Target: putative transcriptional regulator from Fervidobacterium (the sequence may be one domain of it): MRRKCACQHRGEGHHGPHICEQIGFSVGDYLTAVILKELSKKPMHGYELYDKISQAEYYPFKHDQSVIYSLLRKLNAHGLVSYSLQEGNGGLRKVYEITEEGLKYLEQLVEYISRLKQAFDLFLNA
Starting binder, a nanobody: QVQLVESGGGLVQAGGSLRLSCAASGRTDGTLYTGWFRQAPGKEREFVAAISRGGGLTYYADSVKGRFTISRDNAKNTVYLQMNSLKPEDTAVYYCAALRYINLGNPSEYVQYWGQGTQVTVSS

Structure prediction before any mutation:
């Protein structure tokens, strides 16, 4: 996960990955927000998550399944998602879930998206 | 371990407004949302609205979109449901709920705690 942060360090915002003052907001940052938002709705295995994102109107971009699994690994390594093994067709499968730190991170991404929306509105009307 | 106390219910004329409050006390990690459900006599309890712990994500049942607004005050650990343009069909007991997840296909699936409910009656 690429992070560039100019935040103050002490106090809030120092738990897990930081989004204090992002220098940019990539398509990968948006896909991360989409993954976390869908996982805040319910736990899912990776294929189910891929399928839901592929059908989501708020994410109209194509991506392959490997991008989703790569992001899930990174999010898990940062403590933003976790998984458990559950029985499914064909054996055990990883079922991913958002952590509390993942929700905090999602809230930060949502705030940044809101700021971008306002900027885009102003740009389009300027 | 979480206690949810609703307030603000009552009798109101159709077209009127009412604000419900849900004060949470106690401690549990793992609840990601606070929401409202309602149950009219003889009907199943149904989802109304939910808000994430940080306040940035909100969800509404189609029947209340545009009329109801959920919000929160983190300093008071309180969630509000502002209900405008009330209709007799909104008459129900309103329950605050704390949820681990918000499965919009089955919103009650991950409810961990319920409040006791507060009556809202909308007269014609």
């Amino acid at each position: 996960m690429r992070r560039k942060c100019a935040c103050q360090h002490r106090g809030e915002g120092h738990h897990g990955p930081h989004i204090c003052e992002q220098i940019g907001f990539s398509v990968g940052d948006y896909l991360t927000a989409v993954i976390l938002k869908e996982l805040s709705k319910k736990p899912m295995h990776g294929y189910e998550l891929y399928d839901k994102i592929s059908q989501a109107e708020y994410y109209p971009f194509k991506h392959d399944q490997s991008v989703i699994y790569s992001l899930l690994r990174k999010l898990n390594a940062h403590g933003l998602v976790s998984y458990s093994l559950q029985e499914g067709n064909g054996g055990l499968r990883k079922v991913y879930e958002i952590t509390e730190e993942g929700l905090k991170y999602l809230e930060q991404l949502v705030e940044y998206i809101s700021r971008l929306k306002q900027a885009f509105d102003l740009f389009l009307n300027a | 371990q979480v206690q949810l106390v609703e307030s603000g219910g009552g009798l109101v004329q159709a077209g009127g407004s009412l604000r419900l409050s849900c004060a949470a006390s106690g401690r549990t990690d793992g609840t990601l949302y606070t929401g409202w459900f309602r149950q009219a006599p003889g009907k199943e309890r149904e989802f109304v609205a939910a808000i994430s712990r940080g306040g940035g994500l909100t969800y509404y049942a189609d029947s209340v979109k545009g009329r109801f607004t959920i919000s929160r005050d983190n300093a008071k650990n309180t969630v509000y449901l502002q209900m405008n343009s009330l209709k007799p069909e909104d008459t129900a007991v309103y329950y605050c709920a704390a949820l681990r997840y918000i499965n919009l296909g089955n919103p009650s699936e991950y409810v961990q705690y319920w409040g006791q409910g507060t009556q809202v009656t909308v007269s014609s």

Structures and outcomes alike are computed, not measured: the effect of each sequence change is inferred from how a structure prediction model rates the interface.

The first variant is G55K, in the binder's CDR2 loop. In the starting design, which is the first parent, G55 has only slight contact with the target's E107. The variant is predicted to bind far worse, and the parent stays as it was. The model no longer places the binder with confidence, so there are no new contacts to read. A lysine opposite a glutamate looks reasonable on charge, but glycine has no side chain, and the likely problem is that there is little room for a long one.

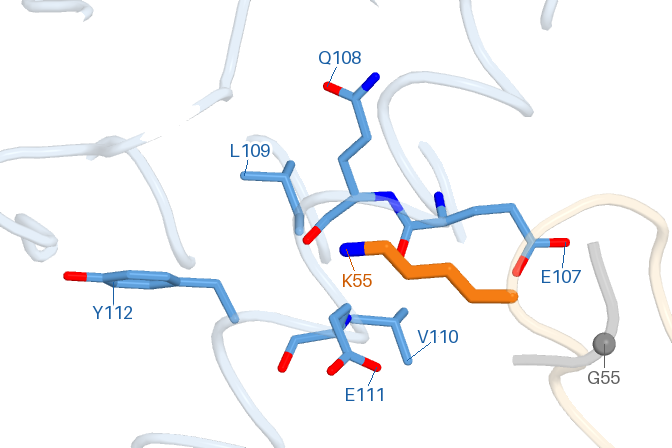
G55K, with the old side chain in gray, the new one in orange and target residues E107, Q108, L109, V110, E111 and Y112 in blue; the variant is laid onto the parent's pose. Throughout, dashed lines are the polar contacts of just the one model drawn; the description keeps to bonds found in a majority of the models.

Next comes N103Y, in CDR3. The parent's N103 pairs with the target's K41 through a hydrogen bond between the two backbones. With tyrosine here, the modelled interaction gets weaker, and the edit is not kept. Y103 makes only slight contact with K41 and the backbone pairing is gone. Nearby, the binder's Y59, Y101 and Y110 each lose some packing, on K37, S40 and K42 respectively, while Y33 gains a hydrogen bond to the backbone of S40. The bulk of tyrosine probably disturbs how this loop lies against the target.

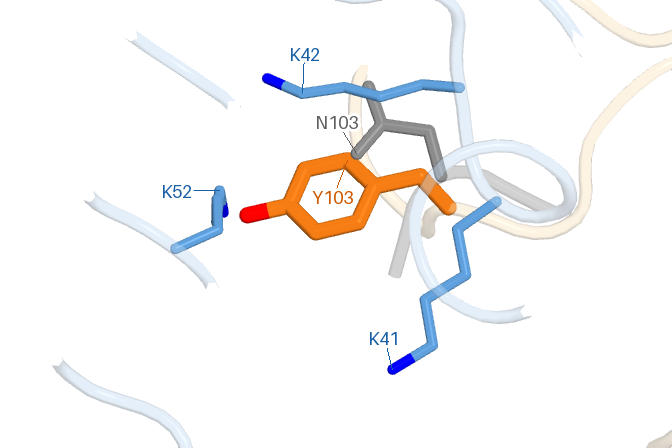
N103Y in close-up, with target residues K41, K42 and K52.

Y101K changes another CDR3 residue. In the parent, Y101 packs across the target's S40, K41, K42 and P43 and hydrogen-bonds to E97. The edit is predicted to weaken binding by a large margin, so Y101 stays. K101 does form a salt bridge with E97, but all the packing on S40 to P43 is lost. A lysine offers no aromatic face and shares its positive charge with K41 and K42, which may be why one salt bridge does not make up the difference.

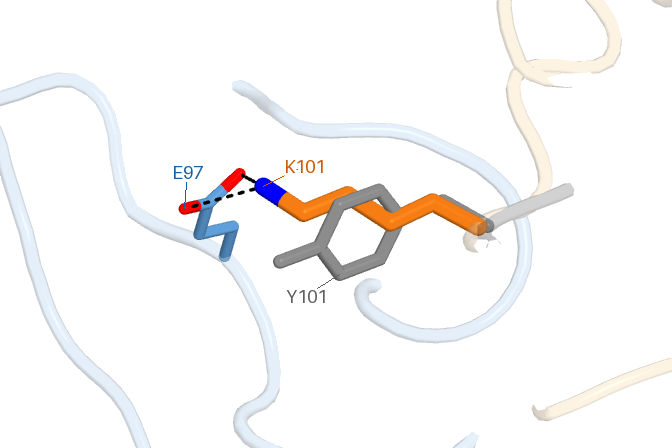
Y101K beside target residue E97, with the old binder laid onto the new pose.

G55R returns to the CDR2 glycine that has only slight contact with E107. This variant, too, is predicted to bind far worse, and it is dropped. Again the model offers no trustworthy placement. Arginine carries the same charge as lysine and is also long, so the result fits the idea that position 55 lacks space for a large side chain.

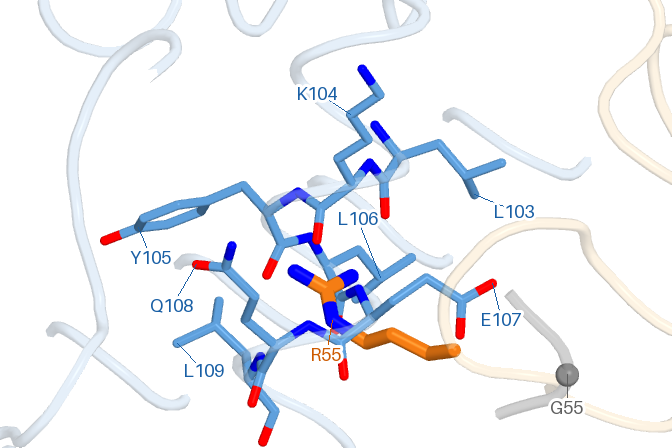
G55R laid onto the parent's pose, with target residues L103, K104, Y105, L106, E107, Q108 and L109.

S52H sits in CDR2 as well. The parent's S52 is small and hydrogen-bonds to E107 of the target. With histidine, the modelled interaction becomes far weaker, and the parent does not change. Confidence in the binding pose is lost, so the fate of that hydrogen bond cannot be read. Histidine can also form hydrogen bonds, which makes its larger size the more likely difficulty.

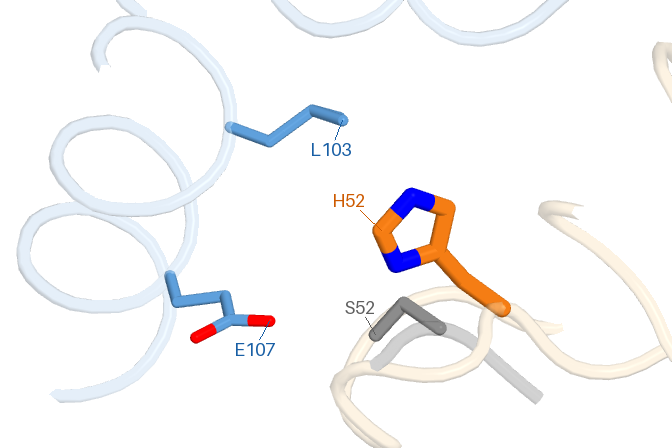
S52H in close-up, with target residues L103 and E107.

In I102Y the edit falls in CDR3, between Y101 and N103. I102 pairs backbone to backbone with the target's S40 and K41, and its side chain packs on K41. The variant is predicted to bind far worse and is set aside. Y102 keeps the backbone pairing with S40 but loses both the pairing with K41 and the packing on it. The larger aromatic ring probably does not fit where isoleucine sat.

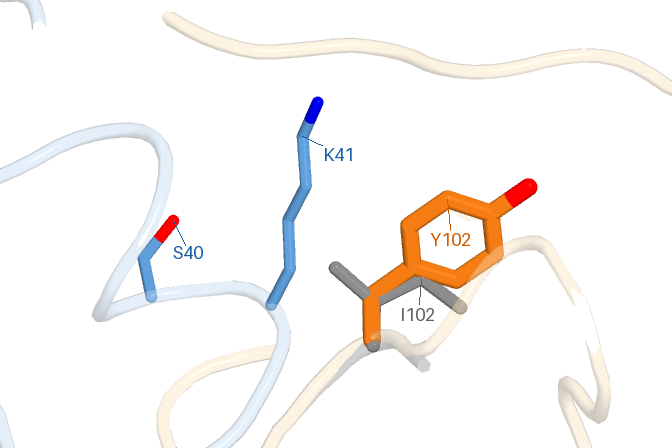
I102Y in close-up, with target residues S40 and K41.

Y59N replaces a tyrosine at the edge of CDR2 that packs on two target lysines, K37 and K41. The edit is predicted to weaken binding greatly, so the parent keeps Y59. No reliable pose remains. Asparagine is polar but much smaller and has no ring, so it could hardly cover the lysines' carbon chains as tyrosine does.

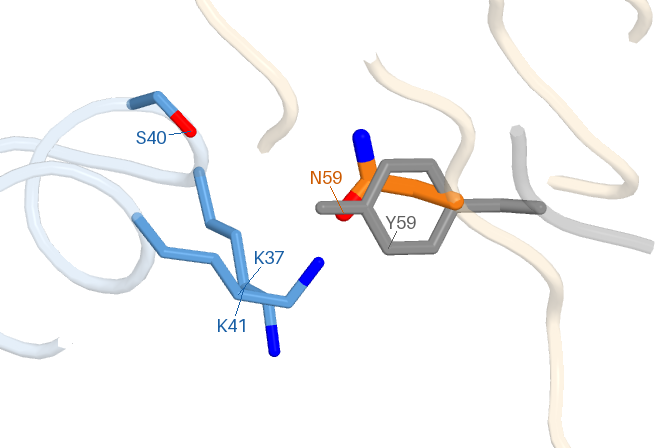
Y59N in close-up, with target residues K37, S40 and K41.

L57Y changes a CDR2 leucine that packs on K37, L106 and V110 of the target, a mostly greasy patch. Binding is predicted to be far worse, and L57 remains. The model again gives no dependable placement. Tyrosine is bulkier than leucine and brings a polar hydroxyl, either of which could suit this patch poorly.

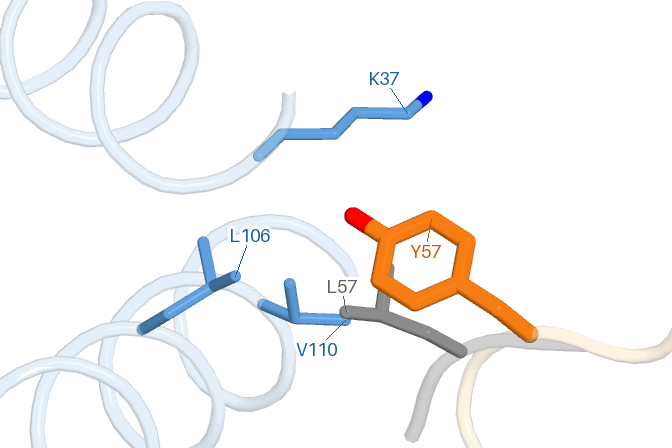
L57Y in close-up, with target residues K37, L106 and V110.

G54Y puts a large side chain next to position 55. The parent's G54 hydrogen-bonds to E107 through its backbone. Here the modelled interaction is essentially unchanged, and the edit is not carried forward. Y54 keeps the backbone bond and adds packing on the target's L103, K104 and E107, and G55 gains a backbone hydrogen bond to E107. Against that, Y59 loses its packing on K41. The gains and the loss may roughly cancel.

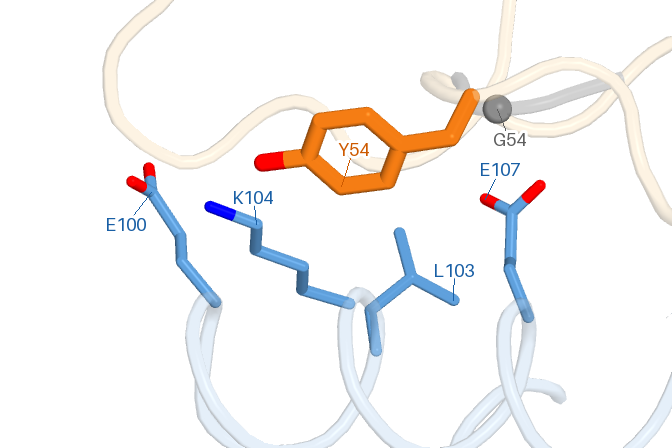
G54Y in close-up, with target residues E100, L103, K104 and E107.

N103D returns to the CDR3 position whose backbone pairs with K41. Asparagine and aspartate are nearly the same size, but aspartate is negatively charged. This variant is predicted to bind better, and it becomes the new parent. The backbone pairing with K41 is kept, and G55 in CDR2 now hydrogen-bonds to E107 through its backbone. No new side-chain contact appears at 103, so the contacts only partly explain the gain; a negative charge near the target's K41 and K42 is a plausible contributor.

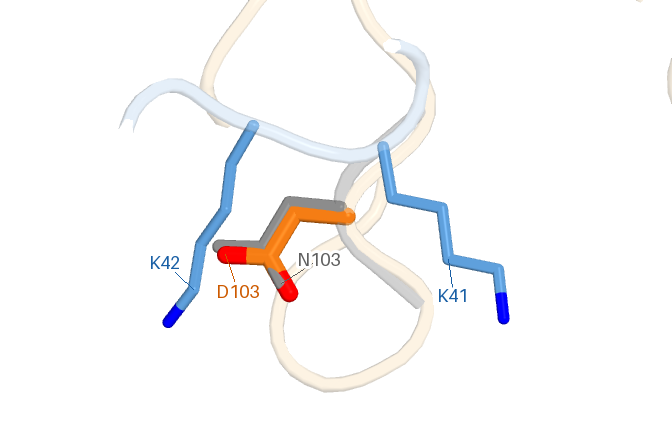
N103D in close-up, with target residues K41 and K42.

D103E keeps the charge at that position and lengthens the side chain. The parent's D103 holds the backbone pairing with K41. The variant is predicted to bind worse than the parent, so aspartate stays. E103 still pairs with K41, but the neighboring I102 loses its backbone pairing with S40. Charge alone therefore seems not to be enough, and the shorter acid appears to sit better in this loop.

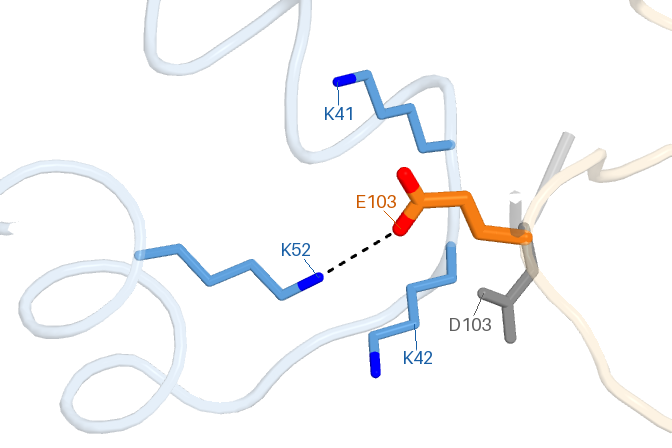
D103E in close-up, with target residues K41, K42 and K52.

Y110N lies at the far end of CDR3, where Y110 packs on the target's K42 and P43. The modelled interaction gets far weaker, and the parent is unchanged. N110 has no lasting contact with the target, and Y101 loses its packing on S40. Asparagine is likely too small and too polar to replace a ring lying against a proline and a lysine chain.

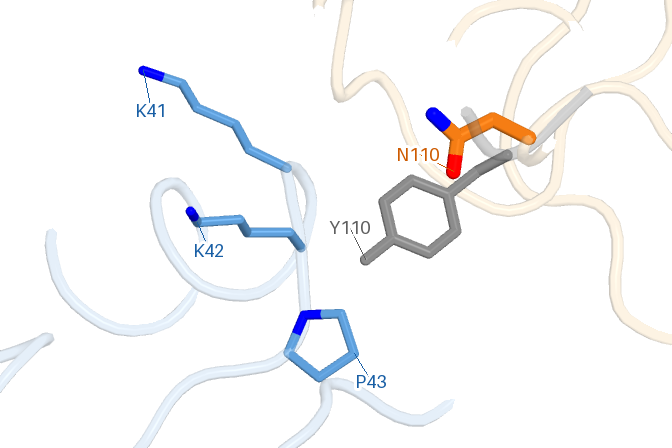
Y110N in close-up, with target residues K41, K42 and P43.

G55F tests a large uncharged side chain at position 55, where the parent's glycine now hydrogen-bonds to E107 through its backbone. Binding is predicted to be far worse, and G55 remains. Confidence in the pose is lost here as well. Since phenylalanine has no charge, size is the simplest explanation that also covers lysine and arginine.

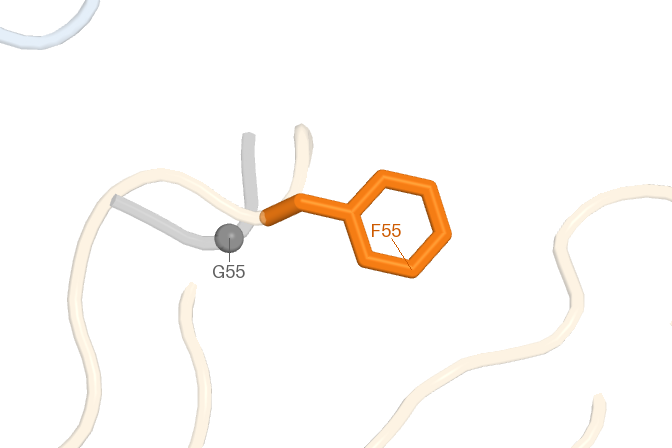
G55F in close-up, where no target residue is near enough to be drawn.

S52K puts a long, positive side chain where S52 hydrogen-bonds to the target's E107. The edit is predicted to weaken binding severely and is rejected. On its own, K52 looks productive, packing on L103 and E107 and forming a salt bridge with E107. Yet in CDR1, G30 loses its backbone hydrogen bond to E100, L32 its packing on L103, and Y33 its hydrogen bond to the side chain of S40. The longer chain may be pushing CDR1 out of place.

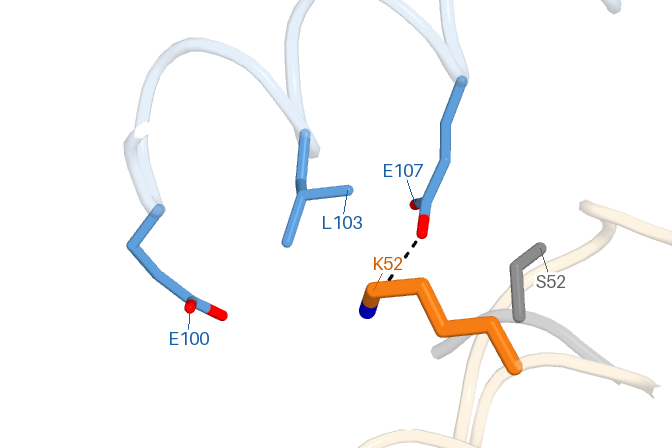
S52K in close-up, with target residues E100, L103 and E107.

Y59R changes the tyrosine that packs on K37 and K41. The variant is predicted to bind far worse, so Y59 stays. R59 places its positive charge close to the target's K41, and the backbone hydrogen bonds from G30 to E100 and from G55 to E107 disappear. Repulsion between like charges is a likely cost, added to the loss of the aromatic ring that Y59N also gave up.

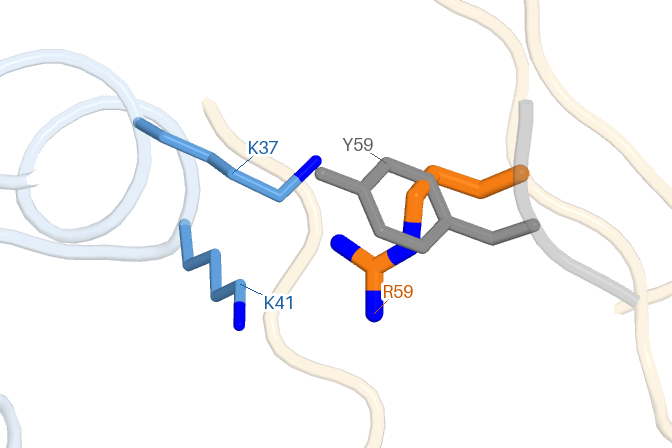
Y59R in close-up, with target residues K37 and K41.

Y110L replaces the tyrosine on K42 and P43 with a greasy side chain that has no ring. The modelled interaction is again much weaker, and the parent is kept. L110 holds no lasting target contact; Y101 loses its packing on S40 and I102 its backbone pairing with S40. R100 gains a hydrogen bond to the backbone of I98, which does not compensate. Greasiness alone does not seem to replace the broad aromatic ring.

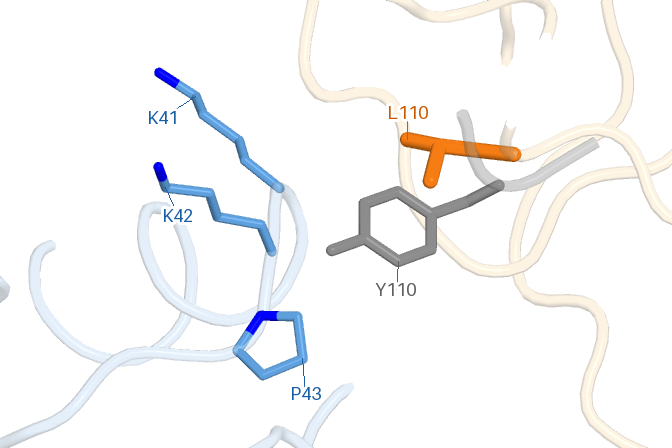
Y110L in close-up, with target residues K41, K42 and P43.

G56V adds a small branched side chain in CDR2, where G56 hydrogen-bonds to E107 through its backbone. This variant is predicted to bind better and becomes the parent. V56 gives up that hydrogen bond but packs on the target's E107, V110 and E111, and L32 gains packing on E100. Y59 and I102 both lose their packing on K41. The likely benefit is greasy contact with V110 from a side chain compact enough to fit.

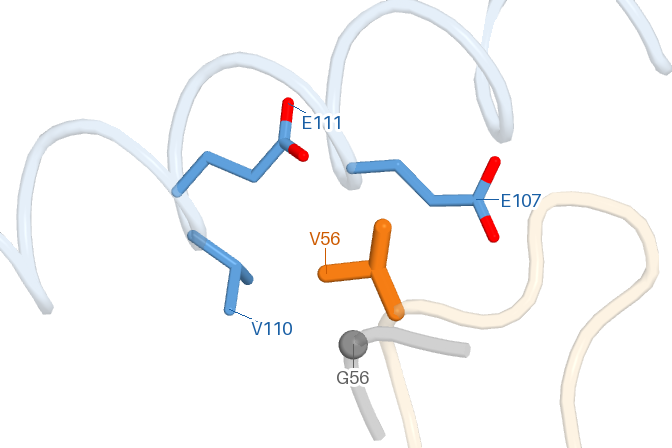
G56V in close-up, with target residues E107, V110 and E111.

The next variant combines four edits: T31I and Y33F in CDR1, and I102L and S108E in CDR3. In the parent, T31 and S108 have no lasting target contact, Y33 packs on S40 and hydrogen-bonds to it, and I102 pairs backbone to backbone with S40. Together the edits are predicted to strengthen binding, and all four are carried forward. F33 keeps the packing but not the hydrogen bond, L102 keeps its backbone pairing, I31 comes only marginally near E100, and E108 still touches nothing. Y101 also gains packing on I98. Nothing here separates the four, so none can be credited alone.

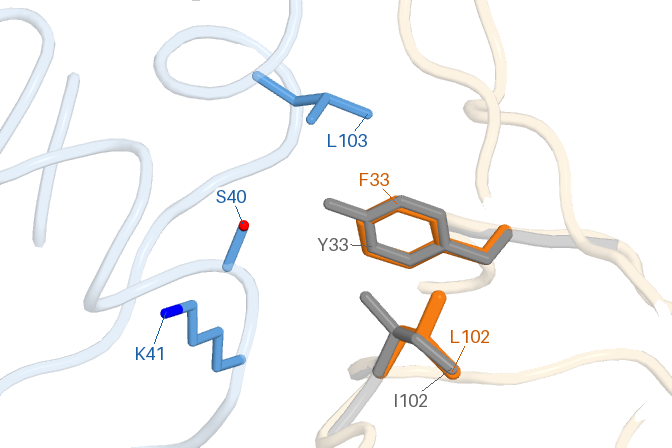
Y33F and I102L in close-up, with target residues S40, K41 and L103.

That last variant is the overall best, predicted to bind far better than the starting design. It carries T31I, Y33F, G56V, I102L, N103D and S108E.

Final binder: QVQLVESGGGLVQAGGSLRLSCAASGRTDGILFTGWFRQAPGKEREFVAAISRGGVLTYYADSVKGRFTISRDNAKNTVYLQMNSLKPEDTAVYYCAALRYLDLGNPEEYVQYWGQGTQVTVSS

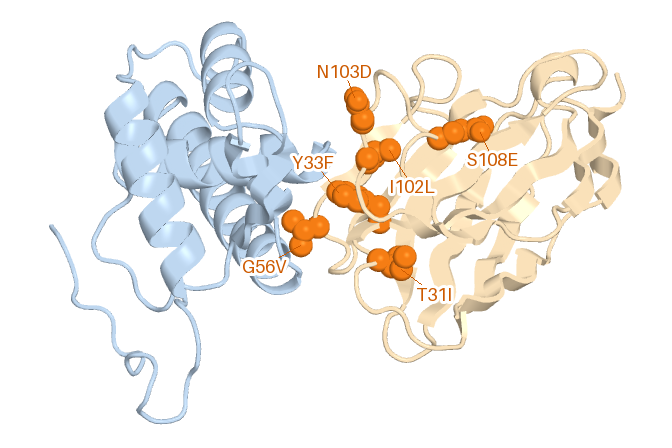
The whole final complex, with the target in pale blue, the binder in pale orange, and the side chains that differ from the start as orange spheres.

The predictions favor a binder that meets this target with two main surfaces. CDR2 lies along the helix bearing L103, L106, E107 and V110. There, position 52 favors a small serine that hydrogen-bonds to E107, and 55 favors glycine, since lysine, arginine and phenylalanine all fail badly. Position 54 tolerates tyrosine without gaining from it. Valine suits 56, and leucine is preferred to tyrosine at 57. R53, never varied, forms a salt bridge with E100.

CDR3 covers S40 to P43, and aromatic rings matter most there: Y101 and Y110 should stay, because their packing was not replaced by any side chain tried. Position 103 favors aspartate over asparagine, glutamate and tyrosine. Tyrosine is disfavored at 102, while leucine is acceptable there at least alongside the other three edits; the same caution applies to phenylalanine at 33. Y59 is better kept than changed to asparagine or arginine, although it has no listed contact in the final model, so its role there is unclear.

What to avoid is bulk at 52 and 55, added positive charge near K37, K41 and K42, and trading broad packing for a single salt bridge. K52 and K101 each gain such a bridge and are still predicted to bind far worse.